Redesigning a nanobody against a Chloroflexota Hsp20/alpha crystallin family protein

Target sequence: MIRSTRTHRPPTDVIELADKILVLVEIAGMQTEDLNISLHEKRLTISGRRKKPEHHQAAYHQLEIGFGDFKVELDLPWTIEKDDVTATYEAGLLAVELPRKTSRTIPIVDVSGDA

Starting nanobody: QVQLVESGGGSVQAGGSLRLSCAASGSISSFNAVGWFRQAPGKEREGVAALILIFGSTYYADSVKGRFTVSLDNAKNTVYLQMNSLKPEDTALYYCAANKNRVRRRIRVEDFDYWGQGTQVTVSA

Backbone model:
């Protein structure tokens, strides 16, 4: 029988601020290199694998921590340029900042390239 | 306290290669970014190459793309900078640096918290 891998969905806040969307993921015990943050147009994907510590000769009395693969997928209200995204992982909290595209900002079209 | 110690600097003729190493006392894989800066005499410190660990990507300054490669060996807790096809303008003091703060895909000196003491690279014509 092929065993399925369960994907954990960590607690995640999505907060719309005046100048950005802030995504907070509570995912303790990660090395930063094991996190993956990808952005394709309006799709933000945060994923990784939280390794279970090995304990030799252990008797387990309660197991609740969601070790293994995790994934958070969000559809954003606008397209985000990758270079504008910032992120921090500290003390088990992953914070991703996605700049808000202002609804009142009209892009300046540079017509000098017509020549 | 995290300590970063560079090694591998030296003198080489133009067209040559050097490999810089940066050993860390703490786990490098826990930083948001780790990489290399350089400072030539009379110039400001500039970003050279970095692993942007939180995004799973790399950064290279335009002046070094295709010639330099940054890598990480987790088992040795060491960051490397392989420098090929060296030019006299690559002459500088090279610093290893690491960042636990907010990071962007383009590295900047003010974003990095931990710094090594530097290792000199001199490229003669």
């Amino acid at each position: 029988m092929i065993r399925s891998t369960r994907t954990h969905r960590p607690p995640t806040d999505v907060i719309e601020l005046a100048d950005k969307i802030l995504v907070l993921v509570e995912i303790a015990g990660m090395q930063t290199e094991d996190l993956n943050i990808s952005l394709h147009e309006k799709r933000l994907t945060i994923s990784g694998r939280r390794k279970k510590p090995e304990h030799h000769q252990a008797a387990y009395h309660q197991l609740e921590i969601g070790f293994g693969d995790f994934k958070v997928e969000l559809d954003l209200p606008w397209t985000i340029e990758k270079d504008d995204v910032t992120a921090t992982y500290e003390a088990g909290l992953l914070a991703v900042e996605l700049p808000r595209k202002t609804s009142r900002t009209i892009p300046i079209v540079d017509v000098s390239g017509d020549a | 306290q995290v300590q970063l110690v560079e090694s591998g600097g030296g003198s080489v003729q133009a067209g040559g290669s050097l490999r810089l190493s940066c050993a860390a006392s703490g786990s490098i894989s826990s930083f948001n970014a780790v990489g290399w800066f350089r400072q030539a005499p009379g110039k400001e410190r500039e970003g050279v190459a970095a692993l942007i660990l939180i995004f799973g990507s790399t950064y290279y300054a335009d002046s070094v793309k295709g010639r330099f490669t940054v890598s990480l060996d987790n088992a040795k807790n060491t960051v490397y900078l392989q420098m090929n096809s060296l030019k006299p303008e690559d002459t500088a003091l090279y610093y290893c640096a690491a960042n636990k703060n907010r990071v962007r895909r383009r590295i900047r000196v003010e974003d990095f918290d931990y710094w090594g003491q530097g290792t000199q690279v001199t490229v003669s014509a």

The target site comprises helical T32 and E33, strand residues N36, I37 and T86 to Y89, and loop residues L35 and K82 to V85. Numbering runs sequentially along each chain, without an antibody scheme. All structures and effects on binding are computed, not measured.

Each design alters the reference, the best nanobody so far. Initially that is the starting sequence, which has no reliable placement on the target.

What does S30→T do in CDR1, where the serine has no established contacts?

Result: Predicted affinity is about the same, and placement remains uncertain. The change is not kept.

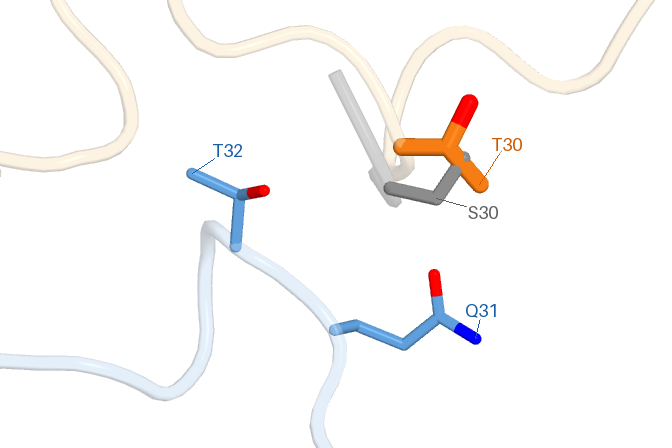
S30→T near target Q31 and T32, with the old side chain gray, the new one orange and target residues blue. In every panel, a dashed line is a polar contact in that particular model; the description keeps to bonds found in a majority of the models.

What about S27→N/L53→S, in CDR1 and CDR2, also without established contacts?

Result: The modelled interaction gets stronger, and this becomes the reference. The nanobody now has a defined position, with S53 grazing target T32 and N27 making no lasting contact. These contacts do not explain the gain.

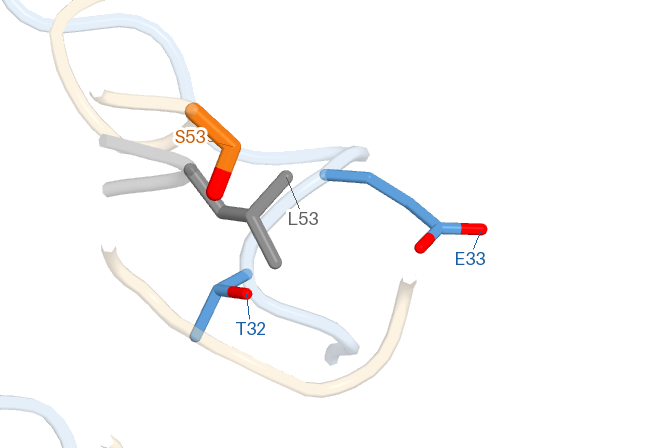
L53→S near target T32 and E33.

In CDR3, R102 packs against and hydrogen-bonds to target T86, and forms a salt bridge with target E97. How does R102→H fare?

Result: Predicted affinity decreases, so arginine stays. Placement becomes uncertain, perhaps because the shorter, mostly neutral histidine cannot replace the salt bridge.

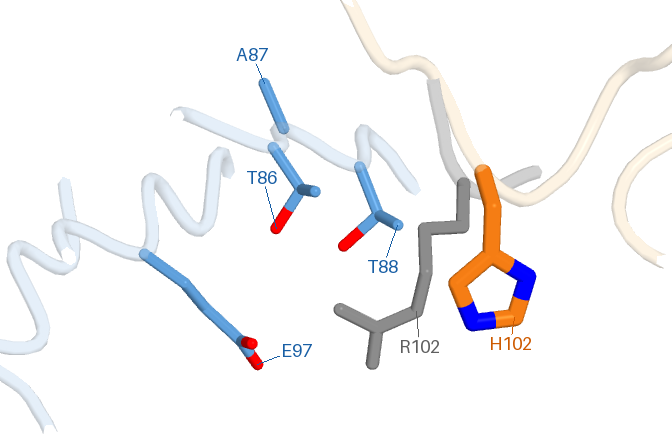
R102→H beside target T86, T88 and E97.

S30 brushes target T32 and E33, while CDR3's R104 rests on target T86. What follows from S30→E/R104→K?

Result: The design is far less likely to bind, by the model, and has no clear position. Glutamate may repel target E33, or lysine may pack less well than arginine.

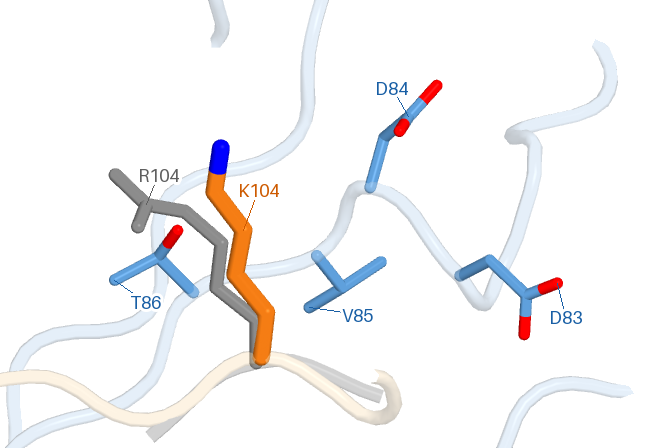
R104→K beside target D83 to T86.

What happens with S53→R/R102→H, replacing the serine that grazes target T32 and the arginine that meets target T86 and E97?

Result: Predicted affinity increases greatly, and both changes enter the reference. R53 lies against target E33, while H102 packs against target T86 and hydrogen-bonds to T88. Backbone hydrogen bonds appear from I54 to target I37 and from N101 to target Y89. R104 reaches target D84, although N32 loses its hydrogen bond to target T32.

Since R102→H alone is unfavorable, R53 makes the difference in this pairing. Its long, positive side chain plausibly suits the acidic target E33 and helps both loops settle.

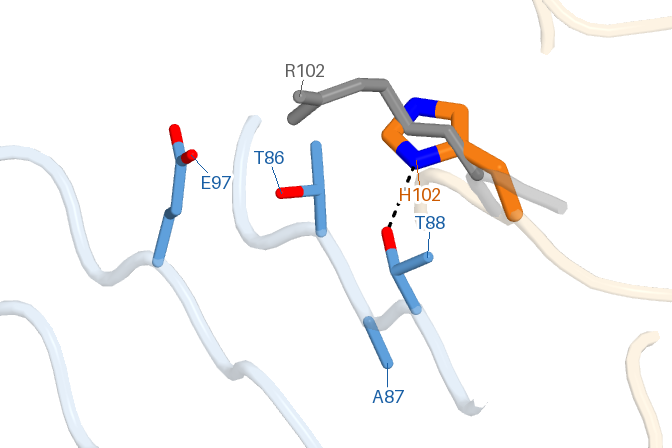
R102→H with target T86, A87, T88 and E97.

R108 in CDR3 forms a salt bridge with target D84. What is the effect of R108→D?

Result: The modelled interaction gets much weaker, with no dependable placement, and the reference stands. The charge reversal probably turns attraction to target D84 into repulsion.

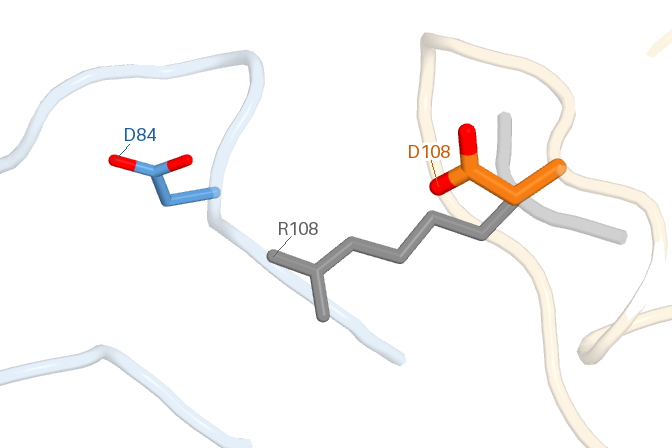
R108→D near target D84.

I54 packs against target L35, I37 and A87. CDR3's R105 lies along target K82, D83 and V85, with a backbone bond to the last. What comes of I54→A/R105→D?

Result: The pair is computed to be strongly unfavorable, leaves no clear arrangement and is dropped. Alanine likely gives up hydrophobic packing. Aspartate removes a like charge beside target K82 but may repel D83.

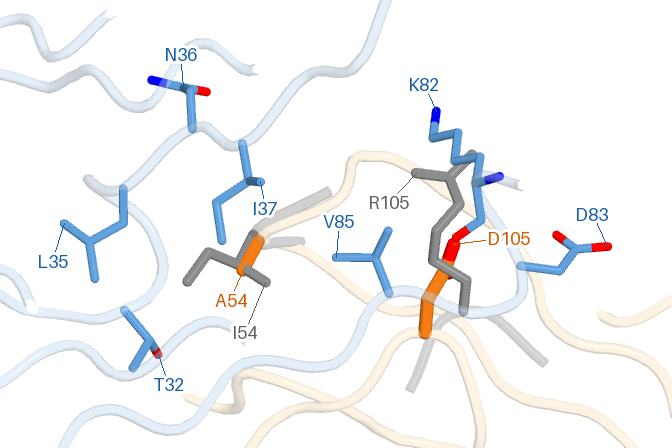
I54→A/R105→D with target L35, I37, K82, D83 and V85.

H102 contacts target T86 and T88, while CDR3's R106 holds target D83 through packing, a backbone bond and a salt bridge. How does H102→S/R106→S compare?

Result: Predicted affinity decreases sharply, and the nanobody cannot be placed reliably. The serines are probably too short to replace the side-chain contacts, and neither is kept.

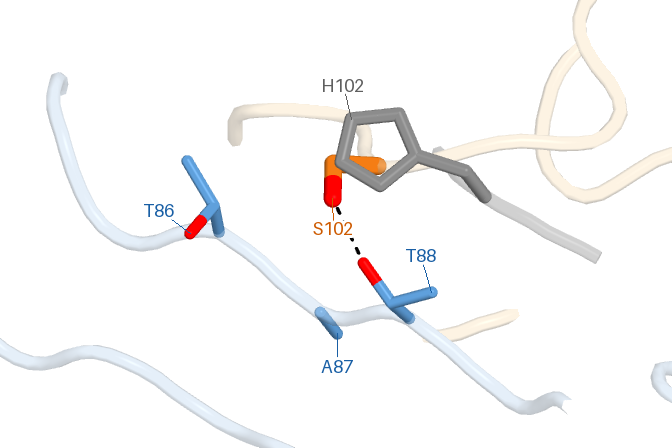
H102→S beside target T86, A87 and T88.

K100 in CDR3 only skims target T32, and H102 spans target T86 and T88. What does K100→R/H102→S do?

Result: The modelled interaction gets far weaker, leaving the reference in place. R100 finds no steady partner, and S102 touches target T88 without the hydrogen bond. R53 loses target E33, and F55 loses target T86 and A87, suggesting that a disturbance in CDR3 spreads to CDR2.

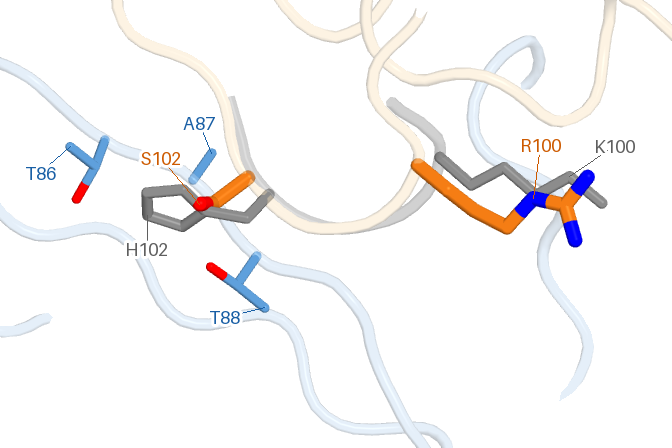
K100→R/H102→S with target T86, A87 and T88.

What if I54→T alone replaces the isoleucine lying against target L35, I37 and A87?

Result: Binding is much less likely, by the model, and no firm placement emerges. Threonine is branched like isoleucine but smaller and polar, which probably suits this hydrophobic patch poorly.

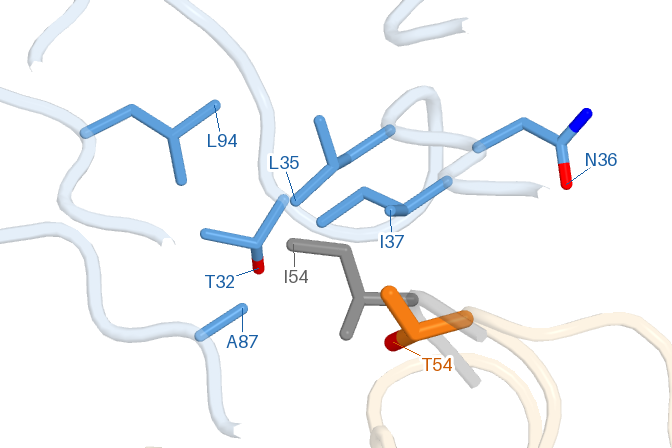
I54→T among target L35, I37, A87 and L94.

F55 in CDR2 covers target I37, V85, T86 and A87, and H102 meets target T86 and T88. What about F55→P/H102→N?

Result: Predicted affinity decreases greatly, and the arrangement is uncertain. Proline removes the aromatic ring and may distort the loop, though asparagine could also cost packing.

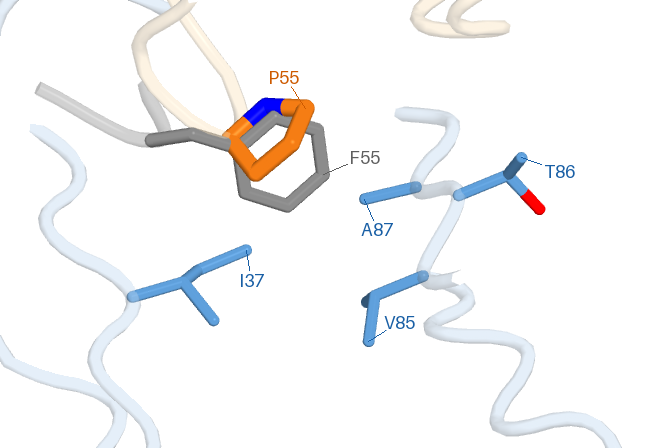
F55→P beside target I37 and V85 to A87.

R53 rests against target E33, and R105 against target K82, D83 and V85. How does R53→L/R105→N turn out?

Result: It is computed to be highly unfavorable, with no settled position. Removing two positive charges near acidic target residues is a plausible cause, but their shares cannot be separated.

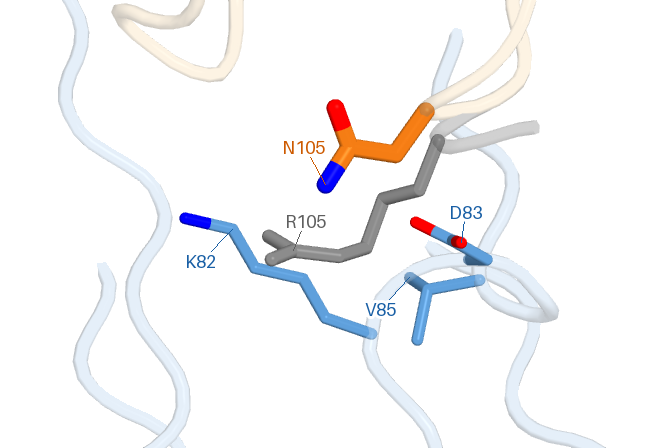
R105→N near target K82, D83 and V85.

S29 in CDR1 lightly touches target E33, and R104 lies across target D84 and T86. What happens with S29→N/R104→F?

Result: The modelled interaction gets much weaker, and its geometry is unclear. Phenylalanine may be a poor neighbor for the charged target D84, although N29 could contribute.

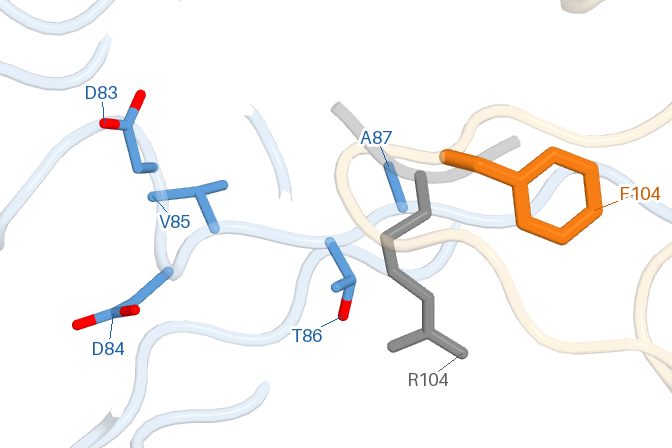
R104→F beside target D83 to A87.

What does F55→L do by itself, where the ring meets target I37, V85, T86 and A87?

Result: Predicted affinity decreases steeply, and reliable placement is lost. Leucine is still hydrophobic, so this surface seems to need the breadth or flatness of the ring.

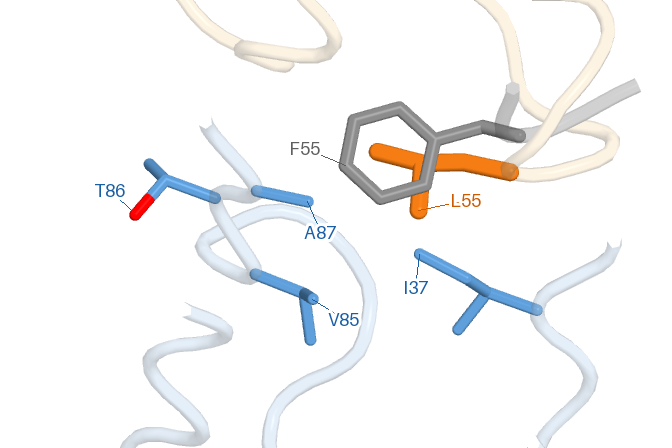
F55→L with target I37, V85, T86 and A87.

V103 in CDR3 shares a backbone hydrogen bond with target A87. How does V103→M fare?

Result: The design is far less likely to bind, by the model, and lacks a defined position. The backbone bond alone does not explain this. Valine favors extended strands, and a longer side chain may crowd the pairing.

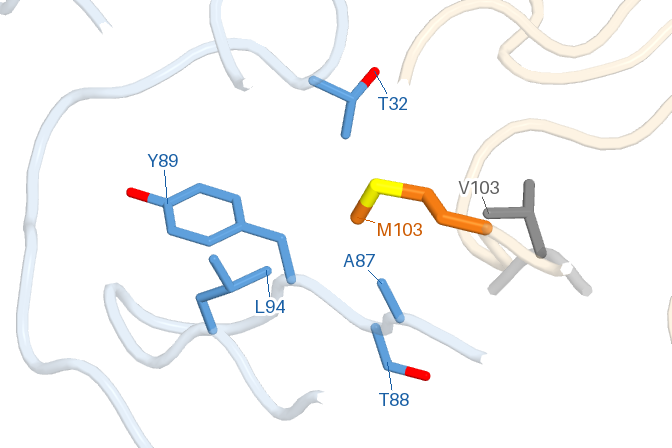
V103→M near target T32, A87, Y89 and L94.

V103 and R105 pair with the target backbone at A87 and V85, respectively. What follows from V103→F/R105→L?

Result: The combination is computed to be very unfavorable, with no trustworthy placement, and the reference again stands. Bulk at 103 could obstruct the pairing, while leucine removes a charge near target D83.

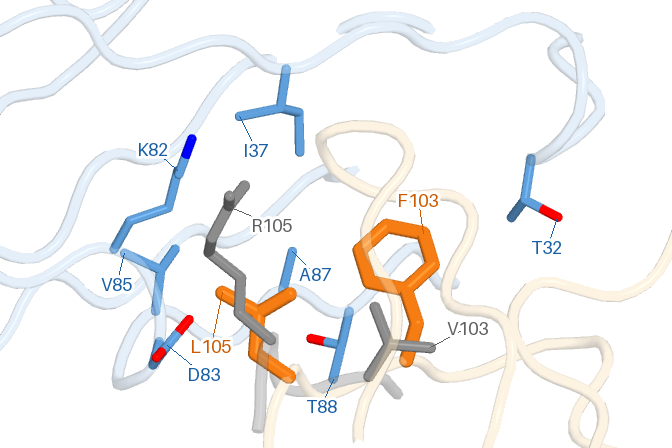
V103→F/R105→L with target K82, D83, V85 and A87.

I54 sits against target L35, I37 and A87 and bonds to the I37 backbone. What is the effect of I54→W?

Result: The modelled interaction gets much stronger, making this the reference. W54 keeps the backbone bond, packs against target L35, A87, T88 and Y89, and adds a hydrogen bond to the backbone of target T32. The nanobody's N32 no longer packs against that threonine. Tryptophan's broad ring and NH donor probably supply coverage and a polar anchor that smaller residues cannot.

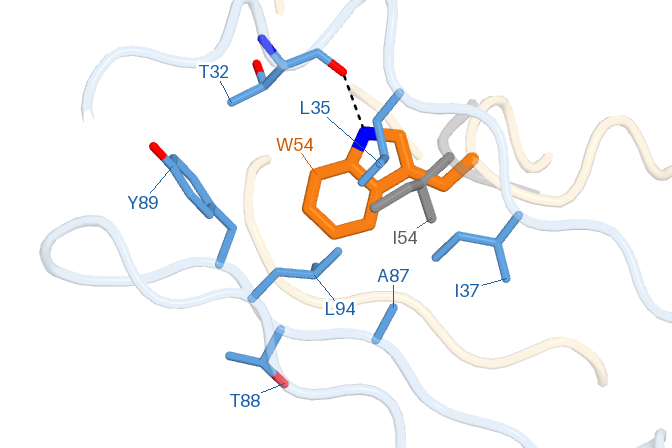
I54→W among target T32, L35, I37 and A87 to Y89.

R104 packs against target D84 and T86, and R108 forms a salt bridge with that same aspartate. How does R104→K/R108→S compare?

Result: Predicted affinity decreases greatly, so both arginines stay. K104 keeps the same partners, but S108 has no steady contact and F55 loses target A87. The missing R108 bridge is the likelier cause, despite a new one from R106 to target D84, though neither change is isolated.

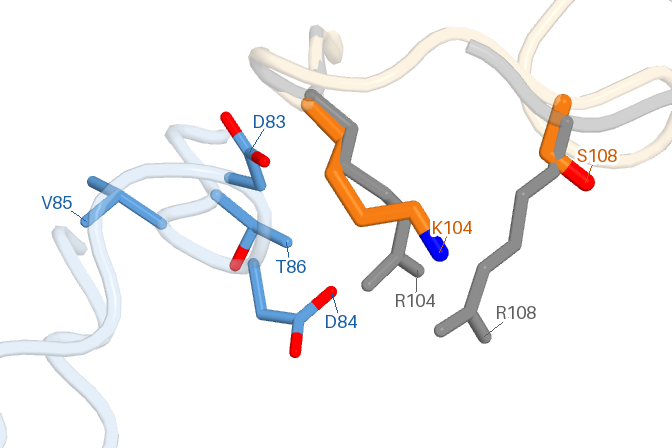
R104→K/R108→S beside target D83 to T86.

N101 in CDR3 makes a backbone hydrogen bond with target Y89. What does N101→R do?

Result: The change is computed to be strongly unfavorable and is not kept. R101 retains the bond, so the contacts leave the loss unexplained.

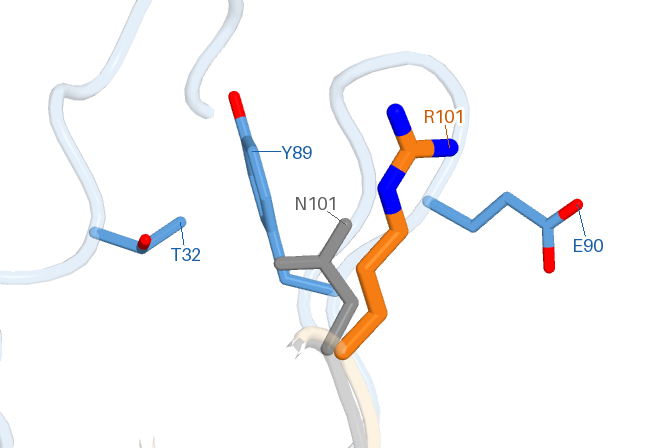
N101→R near target T32, Y89 and E90.

The best design carries S27→N/L53→R/I54→W/R102→H. It has a confidently modelled interface and far higher predicted affinity than the start.

Final nanobody: QVQLVESGGGSVQAGGSLRLSCAASGNISSFNAVGWFRQAPGKEREGVAALIRWFGSTYYADSVKGRFTVSLDNAKNTVYLQMNSLKPEDTALYYCAANKNHVRRRIRVEDFDYWGQGTQVTVSA

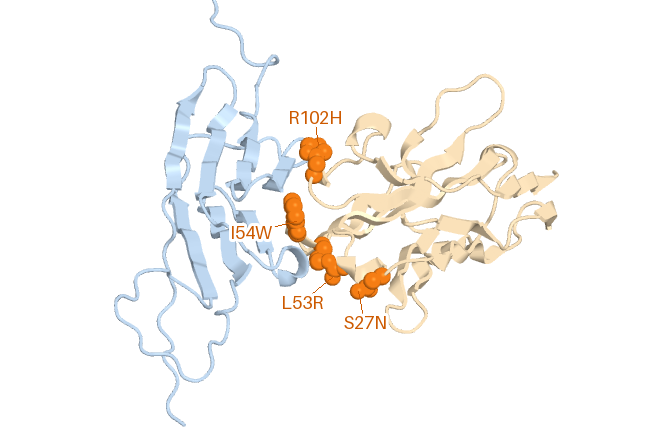
The whole final complex, with the target pale blue, the nanobody pale orange and side chains that differ from the start as orange spheres.

The predictions favor a binder whose CDR3 runs along the target like an added strand, with backbone bonds from N101, V103, R105 and R106 to target Y89, A87, V85 and D83. They prefer asparagine at 101, compact valine at 103, and arginines at 104, 105, 106 and 108 around the acidic target D83 and D84. Histidine at 102 suits target T86 and T88 when R53 is present.

In CDR2, they favor arginine at 53 beside target E33, tryptophan at 54 across the patch around target L35 and A87, and phenylalanine at 55 against target I37 and V85. They argue against smaller side chains at 54 or 55, longer ones at 101 or 103, and removing or reversing the positive charge facing the target's acidic loop.